The site on this target, a RelE/ParE family toxin from a Dehalococcoidia bacterium, poses a problem of mixed chemistry. Its strands and loops expose greasy side chains among arginines and glutamates, so a binder has to cover nonpolar surface while accommodating charges of both signs. Every complex discussed here is a computed model, and every outcome is a prediction drawn from those models, with nothing measured.

The target sequence: MSQTDADRVLSALERYAETGQGDVKPLRGMNNVRRLRHGDYRVFFVVNRVEHRIEVASVRHRREANR

The starting binder: MRKFIPLLFGLIEQYLDIHERVEEIKANPKNARKEAEEVLKAAKAALREAENLLREVEESSGEDPADAEMIAEIARGLIRELKEFIEELEEFLS

Predicted starting complex, target first:
Amino acid sequence: MSQTDADRVLSALERYAETGQGDVKPLRGMNNVRRLRHGDYRVFFVVNRVEHRIEVASVRHRREANR
Amino acid sequence: MRKFIPLLFGLIEQYLDIHERVEEIKANPKNARKEAEEVLKAAKAALREAENLLREVEESSGEDPADAEMIAEIARGLIRELKEFIEELEEFLS
Repeated sequence: MSQTDADRVLSALERYAETGQGDVKPLRGMNNVRRLRHGDYRVFFVVNRVEHRIEVASVRHRREANR
Repeated sequence: MRKFIPLLFGLIEQYLDIHERVEEIKANPKNARKEAEEVLKAAKAALREAENLLREVEESSGEDPADAEMIAEIARGLIRELKEFIEELEEFLS
């Protein structure tokens, strides 16, 4: 993932954390693990309520899924 | 508790890979038997790893109870989902 794309993903996560805005859904059965969709990226992250932060677990690009 | 986070994230990554592969098998079931066998192996390995993580976290919970609860809840979710994938794959291969 490019540095520019990484910055865009981080900004989208910060916007979600601050405002609740974003295409975010929890993974089934795992409320603390969520997926943010932004452009062609899906960002999987953990909501750490103890330390009040979002921790990125995985970033996936839609186009690479066609292998 | 911090020592368990990398293990948990690795398991989330494995789960996501398995989920995508199961969905691909469902979308293109013709000639998917070999892939289904490979994904089944991966799912069983991930399940064992998730069960081990859950056990270790529960044995260590007295140090950081809130962190342990968070990790354990995610691990339990992964275990449930992986068991469902295994059932679906075994039915497909039966």

This 94-residue minibinder meets the target with helices 1 and 3. Each mutant is built on the best design so far, the reference, and compared with it. Edited residues always belong to the binder.

## Mutant 1: Y15->F/L78->M

Predicted binding for Y15->F/L78->M is weaker than for the reference. Y15 on helix 1 lies against the target's loop residues L27 and M30, and L78 on helix 3 also meets M30. Both replacements keep M30, but F15 loses L27, which the binder's L16 picks up. Removing the hydroxyl or introducing a more flexible chain may loosen the fit around this loop; the pair cannot tell us which.

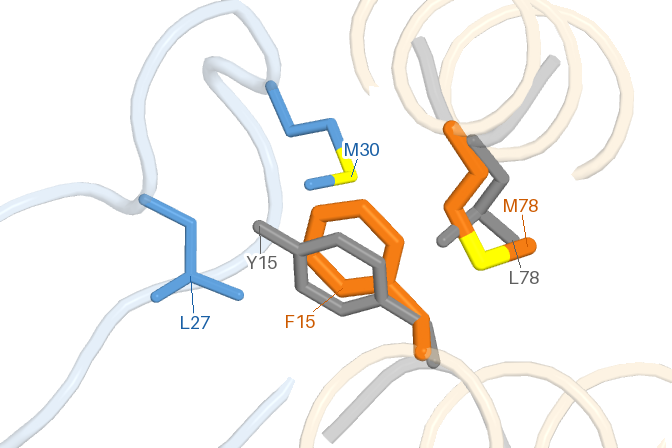
Y15->F/L78->M beside target L27 and M30, with old side chains gray, new ones orange and target residues blue. These views use one predicted model apiece and draw its polar contacts as dashes; the description keeps to bonds found in a majority of the models.

## Mutant 2: I74->L/E81->M

Here I74->L/E81->M sharply lowers predicted binding. On helix 3, I74 rests on the target's N32, V33 and V46, while E81 forms a salt bridge with target R28. Leucine moves the branch point outward, and methionine removes the charge. The mutant has no reliable docked arrangement, so I cannot assign the damage.

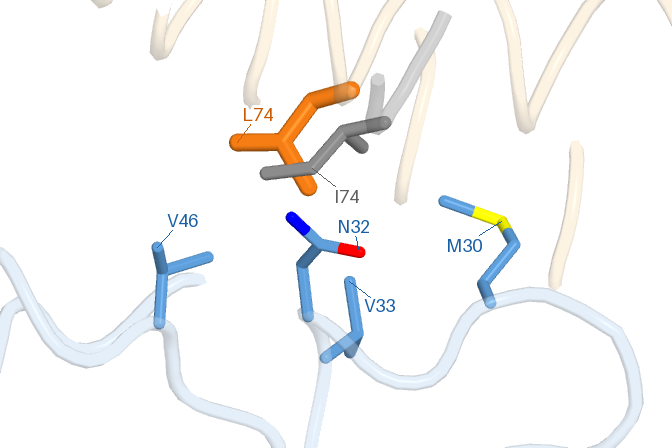
I74->L with target M30, N32, V33 and V46.

## Mutant 3: L16->V

The modelled affinity of L16->V falls below the reference. L16, on helix 1, contacts the target's F44 and R60, and the shorter valine still reaches both. The binder's E13 loses its hydrogen bond to target S58, while its E73 gains one to target N32. These shifts do not clearly explain the drop.

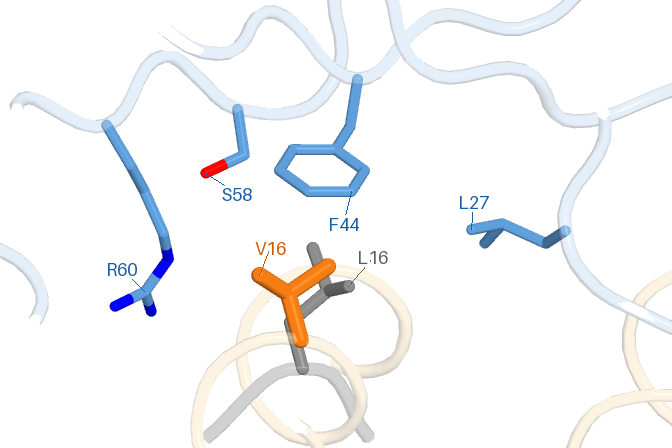
L16->V with target L27, F44, S58 and R60.

## Mutant 4: D17->W

If you make D17->W, predicted binding goes down steeply. D17 on helix 1 pairs with the target's R60, which the binder's E13 and E20 also engage. No dependable complex emerges with tryptophan. I suspect that a bulky neutral ring is a poor substitute in this acidic cluster, through lost charge, crowding or both.

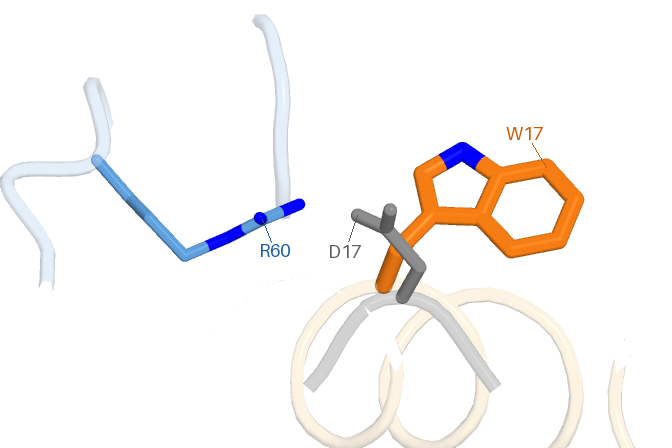
D17->W with target R60.

## Mutant 5: R2->L/E13->Q

Binding for R2->L/E13->Q is computed to be weaker than for the reference. At the start of helix 1, R2 forms a salt bridge with target E51, whereas leucine finds no lasting partner. E13 hydrogen bonds to target S58 and the backbone of R60, and pairs with the R60 charge; glutamine only grazes A57, S58 and R60. Either lost ion pair could account for the result.

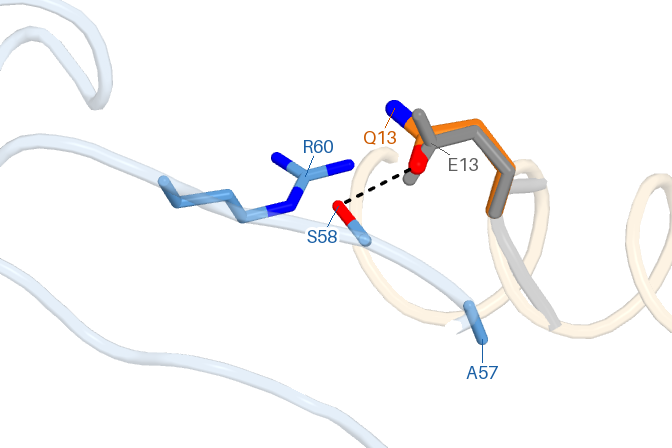
E13->Q with target A57, S58 and R60.

## Mutant 6: E13->F/E73->N

E13->F/E73->N greatly reduces predicted binding, and the binder's placement becomes uncertain. Phenylalanine can reproduce none of E13's polar bonds to target S58 and R60. E73 on helix 3 only brushes target N32, so position 13 is the likelier culprit, though it is not isolated.

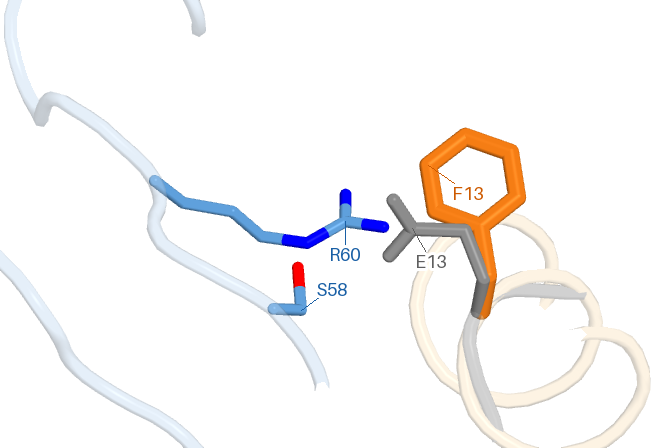
E13->F, laid onto the reference pose, with target S58 and R60.

## Mutant 7: D67->Q/E81->M

With D67->Q/E81->M, predicted affinity rises above the reference, and both edits carry forward. D67 on helix 3 sits near the target's E51, acid against acid. Neutral glutamine removes that repulsion and lightly contacts target N48 and V50. M81 gives up the salt bridge to target R28 but still lies along its side chain.

Relief of the repulsion is a plausible explanation, although either edit may contribute. Since M81 is tolerated here, suspicion for mutant 2 shifts toward I74->L.

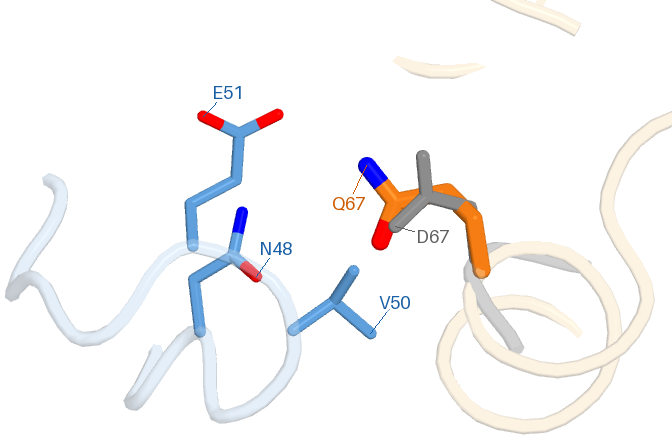
D67->Q with target N48, V50 and E51.

## Mutant 8: F9->R

Make F9->R and predicted binding goes up, giving a new reference. F9 on helix 1 covers the target's strand residues V46, E55, V56 and A57. Arginine retains only A57 as a packing partner, but hydrogen bonds to the backbone of V56. Elsewhere, binder R2 gains a salt bridge to target E55, Q67 a hydrogen bond to target E51, and Y15 contact with target L27.

A backbone carbonyl is a good acceptor for guanidinium and gets no such bond from a phenyl ring. That bond, perhaps with the added positive charge near E55, seems to outweigh the lost nonpolar cover.

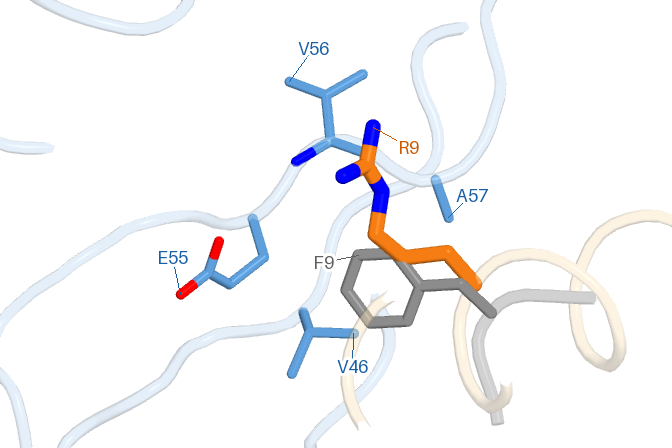
F9->R with target V46, E55, V56 and A57.

## Mutant 9: R2->N/M70->S

Predicted binding for R2->N/M70->S is far below the reference, with no trustworthy bound geometry. R2 now bridges the target's E51 and E55, and M70 on helix 3 leans on target N48. Asparagine lacks the charge and serine the reach to do the same. Both mutants that remove R2 fare worse, but each includes another edit.

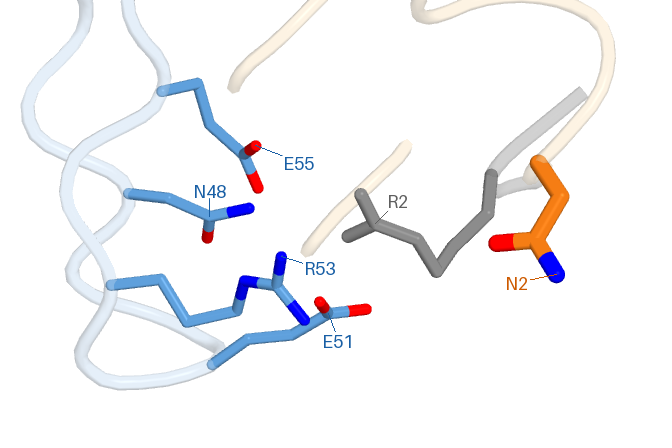
R2->N, laid onto the reference pose, with target N48, E51, R53 and E55.

## Mutant 10: I12->F/E13->F

In the model, I12->F/E13->F lowers binding severely. I12 on helix 1 fits against the target's small V33 and A57, where a ring may be too large, and F13 again removes the polar partner of target S58 and R60. The complex is too uncertain to read new contacts from, and either ring could be responsible.

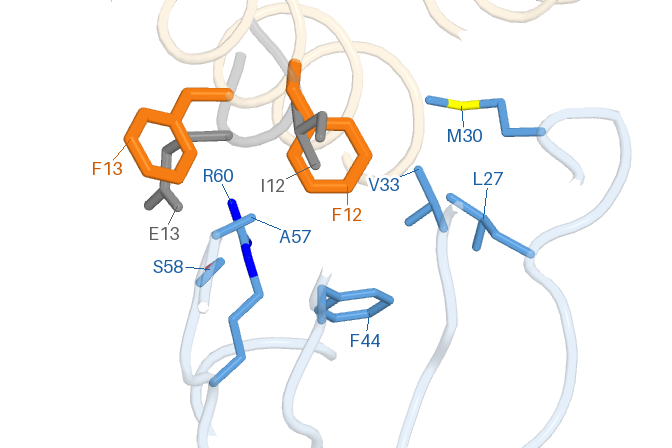
I12->F/E13->F with target L27, M30, V33, F44, A57, S58 and R60.

## Mutant 11: E20->D

The expected affinity of E20->D sinks below the reference. E20 on helix 1 forms salt bridges to both R42 and R60 of the target, but aspartate keeps only R60. The charge is unchanged, so the missing methylene probably leaves R42 out of reach. Some distant contacts also go, including the salt bridge from binder E84 to target R28.

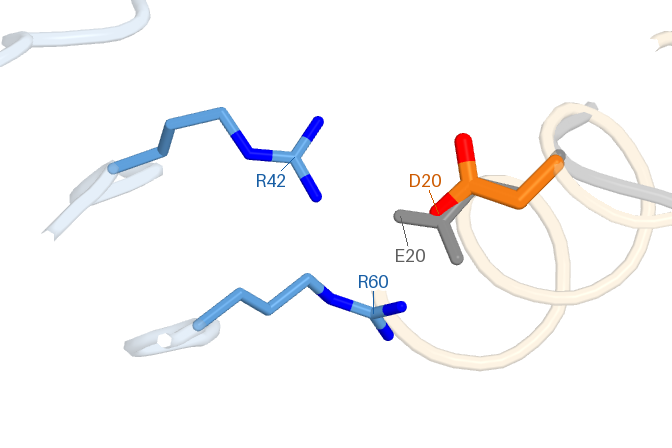
E20->D with target R42 and R60.

## Mutant 12: I74->T

If you make I74->T, modelled binding goes up, and this becomes the reference. Isoleucine sits against the target's N32, V33 and V46, while threonine only skims M30, N32 and V33. Less contact does not itself explain a gain. Threonine keeps the beta branch that leucine lacks, and its smaller, more polar side chain may sit more comfortably beside N32.

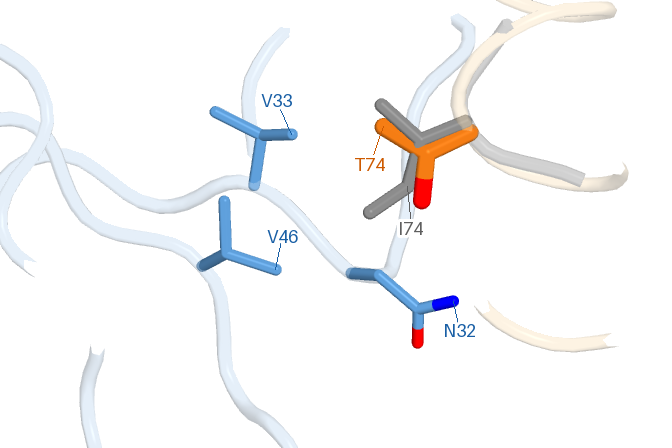
I74->T with target N32, V33 and V46.

## Mutant 13: A66->I

Binding for A66->I is predicted to be weaker than for the reference. Both side chains meet the target's V50 from helix 3, but with isoleucine the neighboring binder residue Q67 loses its hydrogen bond and packing with target E51. The extra bulk may hold this end of the helix away from the loop.

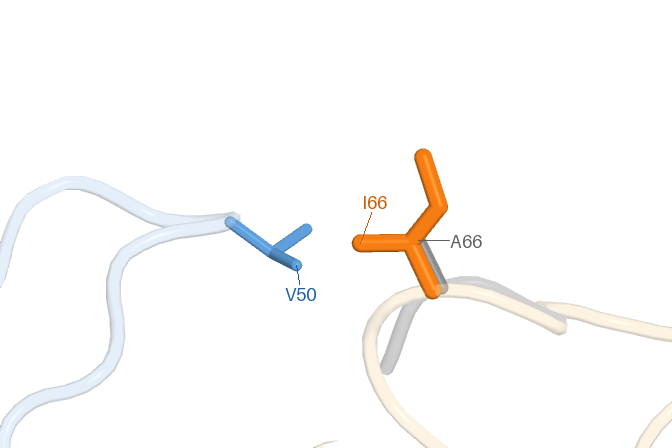
A66->I with target V50.

## Mutant 14: L16->V/R21->K

Here L16->V/R21->K keeps predicted binding about steady, so the reference stands. V16 still meets target F44 and R60, and neither arginine nor lysine at position 21 of helix 1 has a stable target contact. Binder E13 loses its hydrogen bond to S58 and its salt bridge to R60. New packing, of E13 with target S58 and R9 with target E55, may compensate.

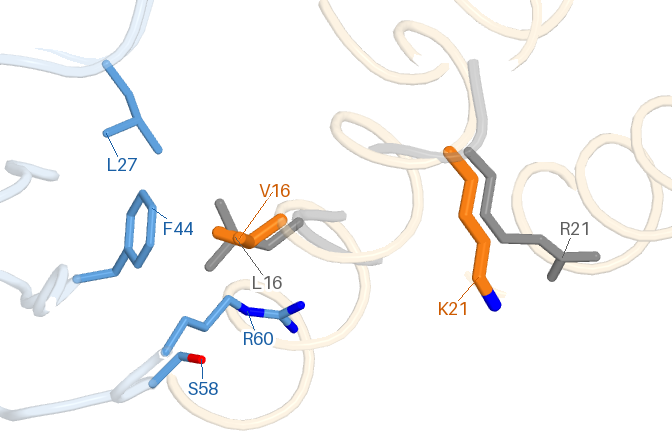
L16->V/R21->K with target L27, F44, S58 and R60.

## Mutant 15: L16->V

On its own, L16->V leaves computed affinity roughly level with the reference and is not kept. Valine again contacts target F44 and R60. Much the same exchange of contacts follows, with E13 also losing its bond to the R60 backbone and binder E20 settling against R60. The edit that hurt in mutant 3 is neutral here, so its cost appears to depend on the rest of the binder.

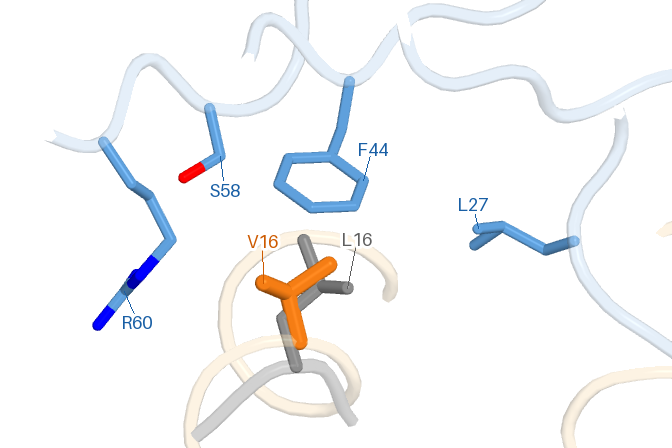
L16->V with target L27, F44, S58 and R60.

## Mutant 16: L16->V/A75->L

Make L16->V/A75->L and predicted binding stays about put, leaving the reference in place. V16 keeps target F44 and R60, and E13 again trades its polar bonds for packing. Position 75 on helix 3 makes no lasting target contact as alanine or leucine, which probably explains why its size matters little.

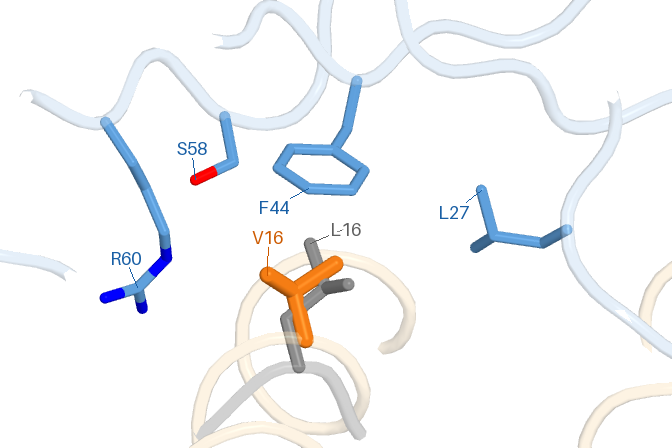
L16->V with target L27, F44, S58 and R60.

## What this target wants

The best design overall is mutant 12, which carries F9->R/D67->Q/I74->T/E81->M. Its interface is modelled with confidence, and its predicted binding is far stronger than that of the starting binder.

Its sequence: MRKFIPLLRGLIEQYLDIHERVEEIKANPKNARKEAEEVLKAAKAALREAENLLREVEESSGEDPAQAEMIAETARGLIRMLKEFIEELEEFLS

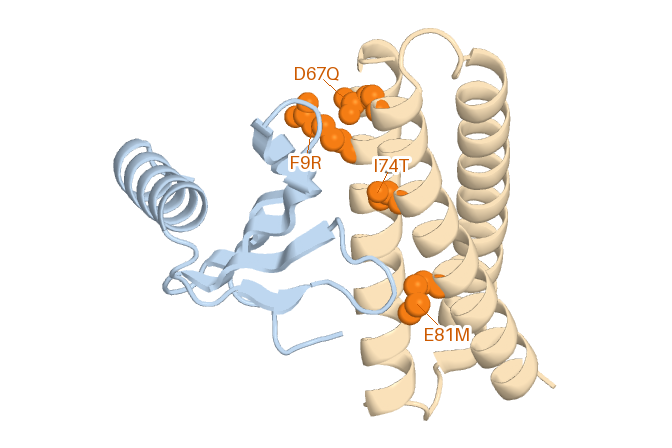
The final complex, with the target pale blue, the binder pale orange and side chains that differ from the start as orange spheres.

On helix 1, the predictions favor acids at 13, 17 and 20 around the target's R60, with a glutamate at 20 long enough to reach R42. E13's individual bonds can lapse without a net predicted cost, yet every mutant replacing it fares worse, always alongside another edit. Toward target E51 and E55 the models favor keeping R2, and they prefer arginine at 9, which bonds to the V56 backbone. Binder I12, Y15, L16 and L78 supply nonpolar cover for target V33, A57, M30 and F44, with valine at 16 at best neutral.

On helix 3, the favored combination is a small residue at 66, neutral glutamine at 67 beside target E51, M70 against target N48, threonine at 74, and M81 with E84 along target R28. The predictions argue against aromatic rings in the acidic cluster, a shortened acid at 20 and bulk at 66 and, less firmly, against leucine at 74 or an acid facing E51.